# Side-chain changes in a nanobody directed at a FeoA-like protein

The target was a ferrous iron transporter FeoA-like domain-containing protein from Fusobacteriaceae, possibly a single domain of it. Its site combined a hydrophobic patch of helical phenylalanines with a neighbouring acidic strand and loop. The binder was a 119-residue nanobody (VHH).

Target sequence: MVRAMTFAEKNKDFVIRNLVGSERTKSKLLERGFCVGKKLCVLTDQDCNLVVKVNECKYVLNFSLANKIMVEEA

Starting nanobody: QVQLQESGGGLVQPGGSLRLSCAASGFTFSNYSMYWVRQAPEKGLEWVSTISSSGKIAYYKDSVKGRFTVSRDNAKNTLYLQMNSLKPEDAAQYYCARSLRGLRRSGYRGQGTQVTVSS

The two are predicted to dock like this:
């Protein structure tokens, strides 16, 4: 089942299946390594911000940007 | 124990309005972002709106922007969703939640309140 990463269980691997939104938004995500086929893991969330690990790097995404990343359980 | 109780649902005509409330207890409400989600028959849970712990920042699903307003009263431990210009596609069981993760667990959402939009 594909869903926005904002629904993803913490500390569990998911695979990026799609990026949605504007081309500017997609470019920002791609620059940080959020590519279709890559694994991600949500580490924490607090007050509309998420800390996410991709390619051994940690990023802070606001809730709006995180909702543009569609994932499926690995 | 976290407890959330939704109310304010009902039957309205297209274009009508409803205001949902969510009473929270068992945690420090003002420390948490809060979420509205909904579920129509035969469909999965759908995110509707999110509000920051202070209430100063809100996010909305694209299809409800401009029609729905989320708010909170931290002194009353209450979350609100003002729904205007209701459409048949908005009909669903609405839930408030402290987290979008683990929504199947009883401590993460209430029992819900039904919104029905006729014809």
């Amino acid at each position: 089942m594909v869903r926005a990463m904002t629904f993803a269980e913490k500390n569990k691997d998911f695979v990026i299946r799609n990026l949605v939104g504007s081309e500017r938004t997609k470019s920002k995500l791609l620059e940080r390594g959020f590519c279709v086929g890559k694994k991600l893991c949500v580490l924490t969330d607090q007050d509309c911000n998420l800390v996410v690990k991709v390619n051994e790097c940690k990023y802070v995404l606001n809730f709006s940007l995180a909702n543009k990343i569609m994932v499926e359980e690995a | 124990q976290v407890q959330l109780q939704e109310s304010g649902g009902g039957l309205v005509q297209p274009g009508g309005s409803l205001r949902l409330s969510c009473a929270a207890s068992g945690f420090t409400f003002s420390n948490y972002s809060m979420y509205w989600v909904r579920q129509a028959p035969e469909k999965g849970l759908e995110w509707v709106s999110t509000i920051s712990s202070s209430g100063k920042i809100a996010y909305y699903k694209d299809s409800v922007k401009g029609r729905f307003t989320v708010s909170r009263d931290n002194a009353k431990n209450t979350l609100y969703l003002q729904m205007n210009s209701l459409k048949p596609e908005d009909a669903a069981q609405y839930y408030c939640a402290r987290s979008l993760r683990g929504l199947r667990r009883s401590g993460y959402r209430g029992q819900g309140t039904q919104v029905t939009v006729s014809s």

Residues were numbered sequentially along each chain, not by an antibody scheme. At the start, the nanobody's Y35, W47, T50, Y59, L100 and L103 covered the patch around target F7 and F63, while its S33, S53 and R101 made polar contacts around target D45 and D47.

All structures and outcomes were computed rather than measured by experiment. Each mutant was made from, and compared with, the best design so far, termed the incumbent.

## Y35W

Y35 in CDR1, which rested against target F63, was replaced by tryptophan. In this mutant, predicted binding was diminished. No reliable pose emerged, suggesting that the larger ring did not fit beside F63. Tyrosine was retained.

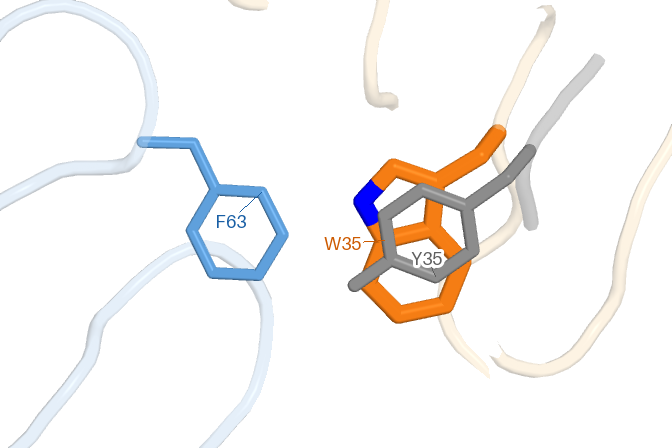
Y35W beside target F63, with the old side chain in gray, the new one in orange and the target residue in blue. These views use one predicted model apiece and draw its polar contacts as dashes; some don't hold up in repeat predictions, and the text doesn't count them.

## S52Q

S52 in CDR2, which only grazed target D47 and C48, became glutamine. Modelled binding was on par with that of the incumbent, which was kept. Glutamine lay against D47 and hydrogen-bonded to it, but binder S33 lost its hydrogen bond to the C48 backbone, so gain and loss may have cancelled.

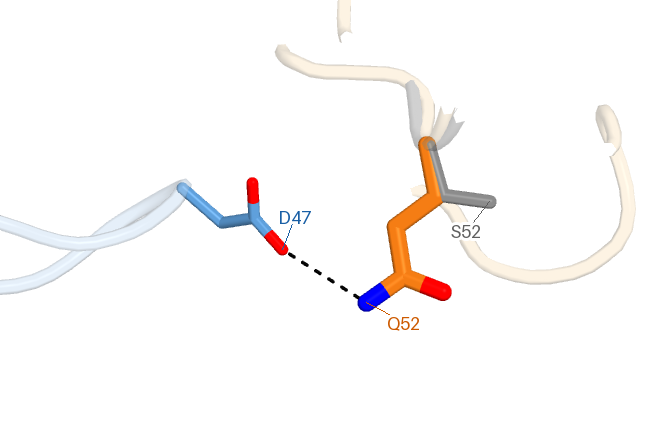
S52Q and target D47, with the old binder superposed on the new pose.

## S33F

S33 in CDR1 hydrogen-bonded to target D47 and to the backbone of target C48. When it was changed to phenylalanine, computed binding worsened, and the mutation was dropped. The complex could not be modelled with confidence. Phenylalanine lacks the hydroxyl for those bonds and probably crowded the target loop.

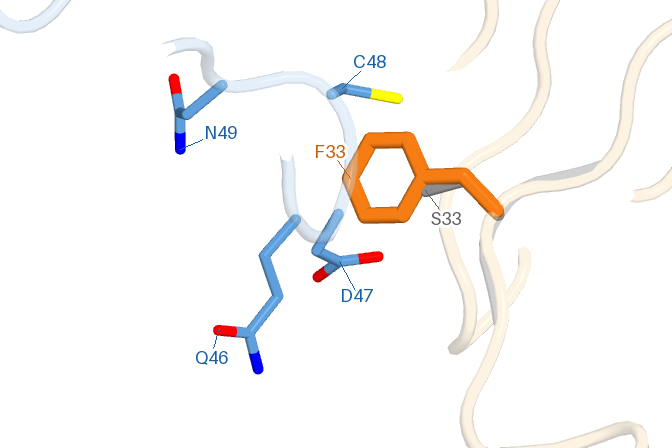
The S33F mutant superposed on the earlier pose, with target Q46, D47, C48 and N49.

## S33H

Histidine next replaced the same serine, the partner of target D47 and C48. Predicted affinity went down, and serine stayed. Again there was no dependable pose. Since histidine can form hydrogen bonds, polarity alone seemed insufficient here, and size or geometry probably mattered.

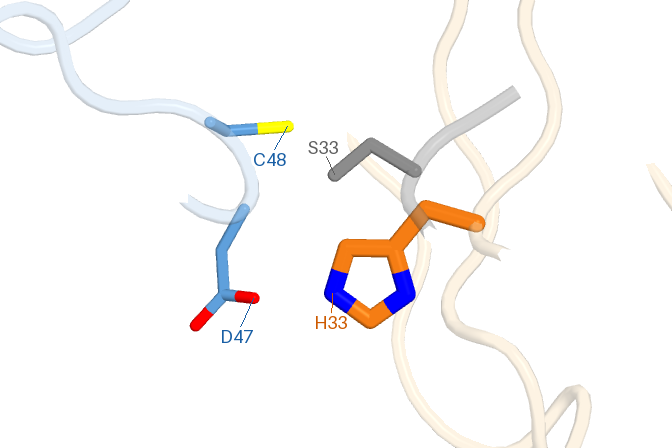
S33H with target D47 and C48.

## S53T

S53 in CDR2, hydrogen-bonded to target D47 through both backbone and side chain, was changed to threonine. The mutant was predicted to bind about as well as the incumbent and was not adopted. Its backbone bond survived, whereas the side-chain bond disappeared, as did the bond from binder S33 to target C48. Neither lost bond appeared essential.

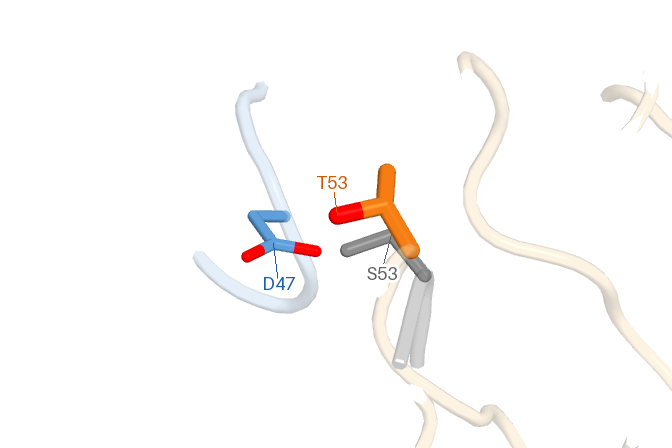
S53T with target D47.

## R101W

R101 in CDR3 formed a salt bridge with target D45, hydrogen-bonded to the backbone of target A8, and lay against both residues and target K10. Replacing it with tryptophan was neither a gain nor a loss in predicted binding, so the incumbent stood. The indole instead contacted and hydrogen-bonded to target E9, which may have offset the loss of the arginine's interactions.

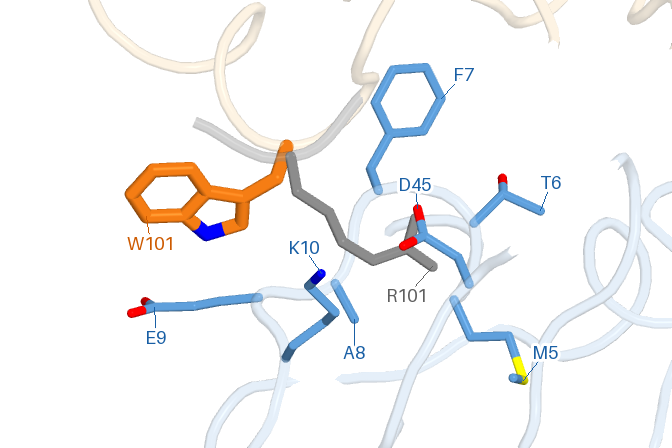
R101W with target M5, T6, F7, A8, E9, K10 and D45.

## S33W

Tryptophan was substituted for S33, the CDR1 serine bonded to target D47 and C48. Modelled binding was greatly diminished, and the mutant was discarded. No trustworthy pose was obtained, consistent with there being little room against the target loop.

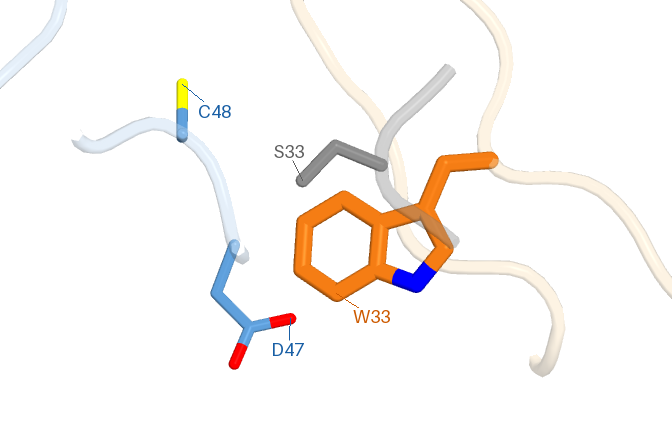
S33W with target D47 and C48.

## I51V

I51 in CDR2, in marginal contact with target C48, was shortened to valine. Computed binding was comparable to that of the incumbent, which remained in place. Valine was similarly peripheral, which probably explained the indifference, although binder S33 lost its hydrogen bond to C48.

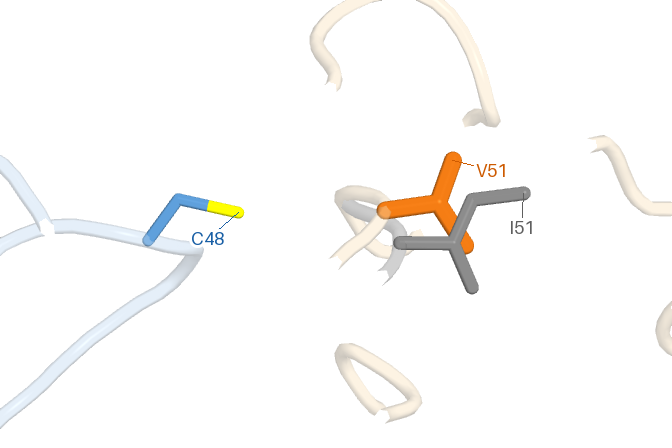
I51V with target C48.

## Y59S

Y59 in CDR2 lay across target C48, F63 and S64. On its mutation to serine, predicted binding held, leaving the incumbent unchanged. Serine only brushed F63, and the hydrogen bonds from binder S33 to target C48 and from the binder's S53 side chain to target D47 were lost. In possible compensation, binder I57 settled against C48 and binder D62 hydrogen-bonded to S64.

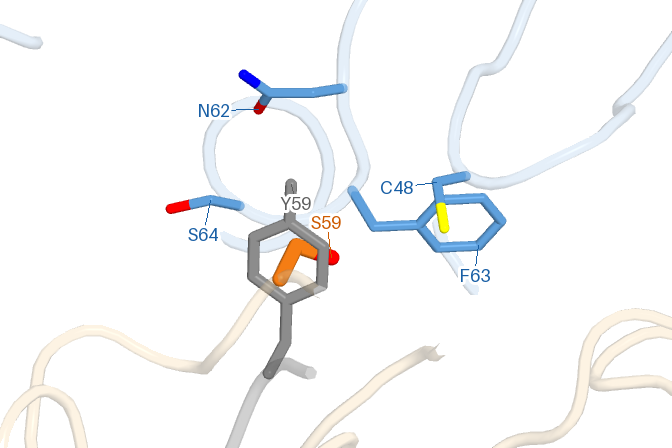
Y59S with target C48, N62, F63 and S64.

## Y59T

The same tyrosine, covering target C48, F63 and S64, was then changed to threonine. This mutant was expected to be about as good a binder as the incumbent and was not carried forward. Threonine scarcely reached F63, and the same hydrogen bonds were lost as in Y59S, this time without new contacts. The ring therefore seemed to contribute less than its packing implied.

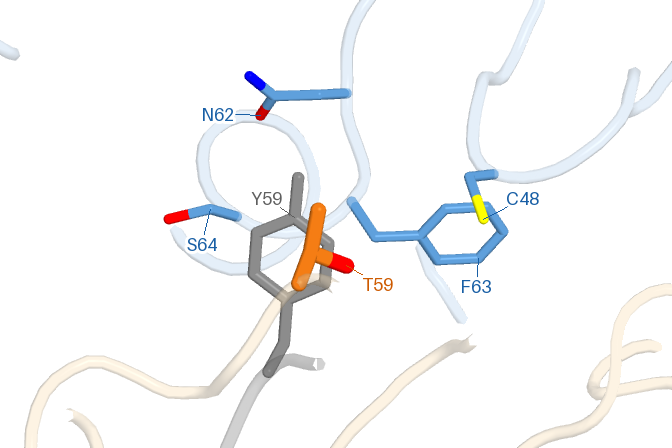
Y59T with target C48, N62, F63 and S64.

## L100W

L100 in CDR3, nestled among target T6, F7 and F63, became tryptophan. In terms of predicted binding this was a step backward, and leucine was kept. The mutant could not be placed reliably on the target. A space suited to leucine may have been too tight for a rigid indole.

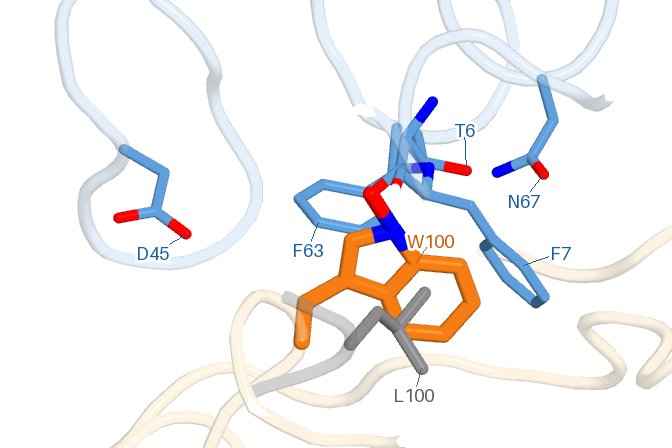
L100W with target T6, F7, D45, F63 and N67.

## S52Y

S52, the CDR2 residue at the fringe of target D47 and C48, was replaced by tyrosine. Computed binding was sharply diminished, and the mutation was rejected. No convincing pose was found. As glutamine had been tolerated, the position could apparently accommodate a longer flexible chain but not this bulky ring.

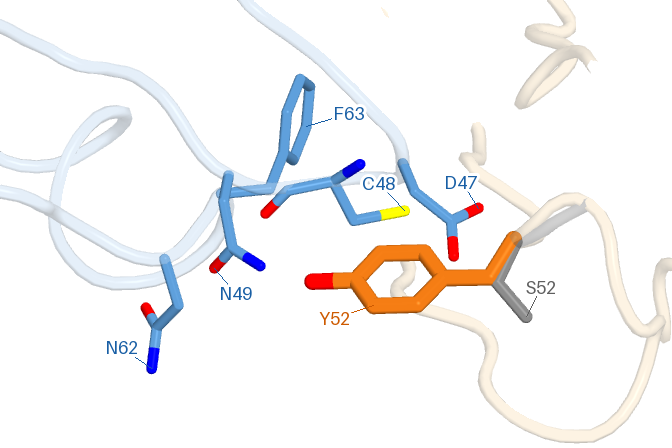
The S52Y mutant superposed on the earlier pose, with target D47, C48, N49, N62 and F63.

## R101L

Leucine replaced R101, the CDR3 arginine that contacted target A8 and K10 and paired with target D45. Predicted binding was far stronger than before, and this mutant became the incumbent.

Leucine packed against target T6, K10, V42, T44 and D45, and its backbone hydrogen-bonded to that of T6. Nearby, binder G102 gained a backbone-to-backbone bond with target F7, and binder S99 bonded to D45. Binder S33 exchanged its hydrogen bond to target D47 for a packing contact.

A compact aliphatic side chain probably suited the nonpolar surfaces of the valine and threonines, letting the CDR3 backbone settle against the target. Neither arginine nor tryptophan had made those contacts. Meanwhile, D45 still had a polar partner despite losing its salt bridge.

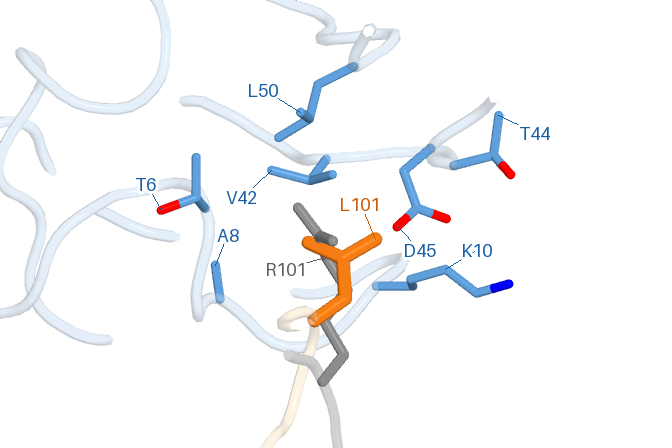
R101L with target T6, A8, K10, V42, T44, D45 and L50.

## S53H

In the R101L background, histidine replaced S53, the CDR2 serine hydrogen-bonded to target D47. Versus the incumbent, the mutant was predicted to be much the weaker binder and was set aside.

Histidine kept the bonds to D47 and also packed against it, so the local contacts did not explain the result. Elsewhere, binder T50 and Y59 left target F63 and gained contacts with target C48 and N62, respectively. Binder L100 lost target T6, while binder L101 reached target L50. The ring may have shifted the nanobody on the hydrophobic patch in a way that the smaller threonine had not.

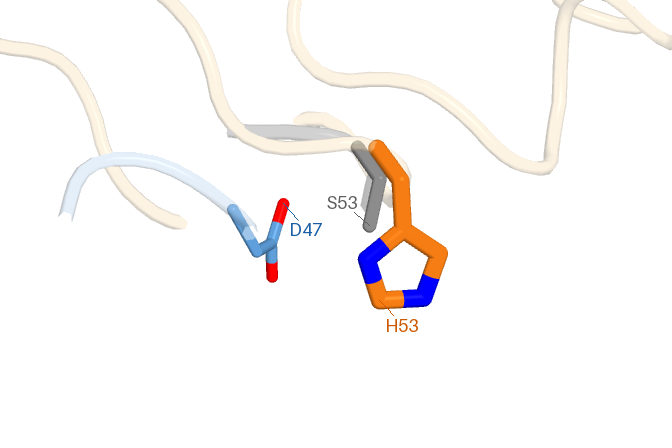
S53H with target D47.

## S33I

S33 in CDR1, which now rested against target D47, was mutated to isoleucine. Predicted affinity fell steeply, and the incumbent was retained. The model yielded no credible pose. Like the rings tried here, a branched aliphatic chain was probably too bulky beside the acidic loop.

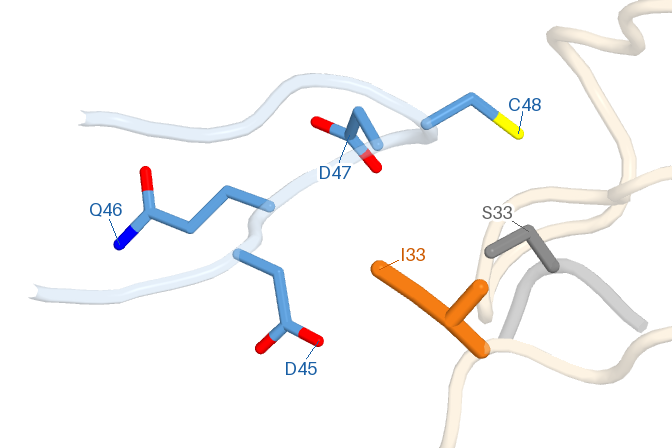
S33I with target D45, Q46, D47 and C48.

## R104Y

R104 in CDR3, which had no persistent contact with the target, was changed to tyrosine. In terms of computed binding this was an improvement, and the mutant became the incumbent. Tyrosine lay against target R3 and F7. It probably extended the cover over the hydrophobic patch, and removing a positive charge near R3 may also have helped.

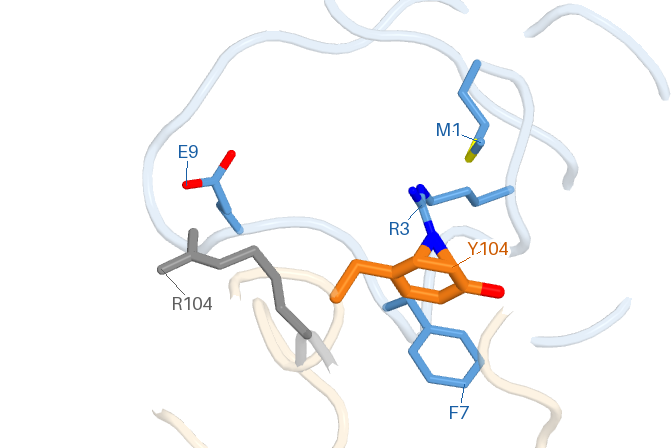
R104Y with target M1, R3, F7 and E9.

## The R101L/R104Y design

The best design overall carried R101L and R104Y. It was predicted to bind far better than the starting nanobody, and its interface was modelled with confidence.

Final nanobody: QVQLQESGGGLVQPGGSLRLSCAASGFTFSNYSMYWVRQAPEKGLEWVSTISSSGKIAYYKDSVKGRFTVSRDNAKNTLYLQMNSLKPEDAAQYYCARSLLGLYRSGYRGQGTQVTVSS

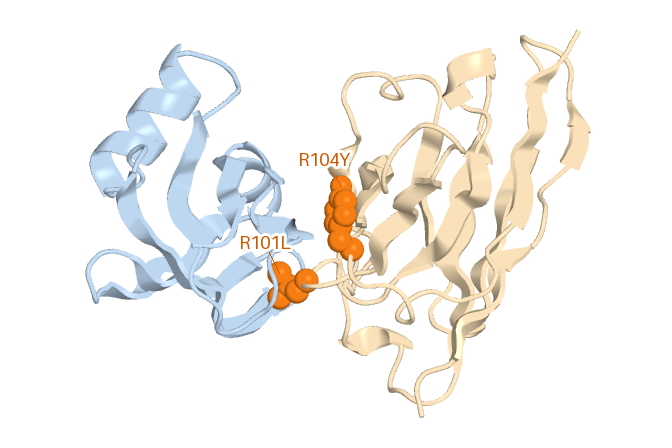
The final complex, with the target in pale blue, the binder in pale orange and the side chains changed by R101L and R104Y as orange spheres.

The predictions favoured a binder that covered target F7 and F63 with well-fitted hydrophobic side chains. Binder Y35, framework W47, T50, L100 and L103 supplied this cover, and a tyrosine at 104 extended it, whereas the ring at 59 was dispensable. At binder position 101, leucine was preferred to both arginine and tryptophan. Around it, binder G102 bonded to the backbone of target F7 and A8, binder S99 bonded to target D45, and binder R105 formed a salt bridge with target E9, although no mutation tested these contacts individually.

Facing the target's D47 and C48 loop, the predictions favoured small polar residues: serine at binder position 33, serine or threonine at 53, and serine or the flexible glutamine at 52. The changes to avoid were added bulk at 33, tyrosine at 52, histidine at 53, and tryptophan at 35 or 100.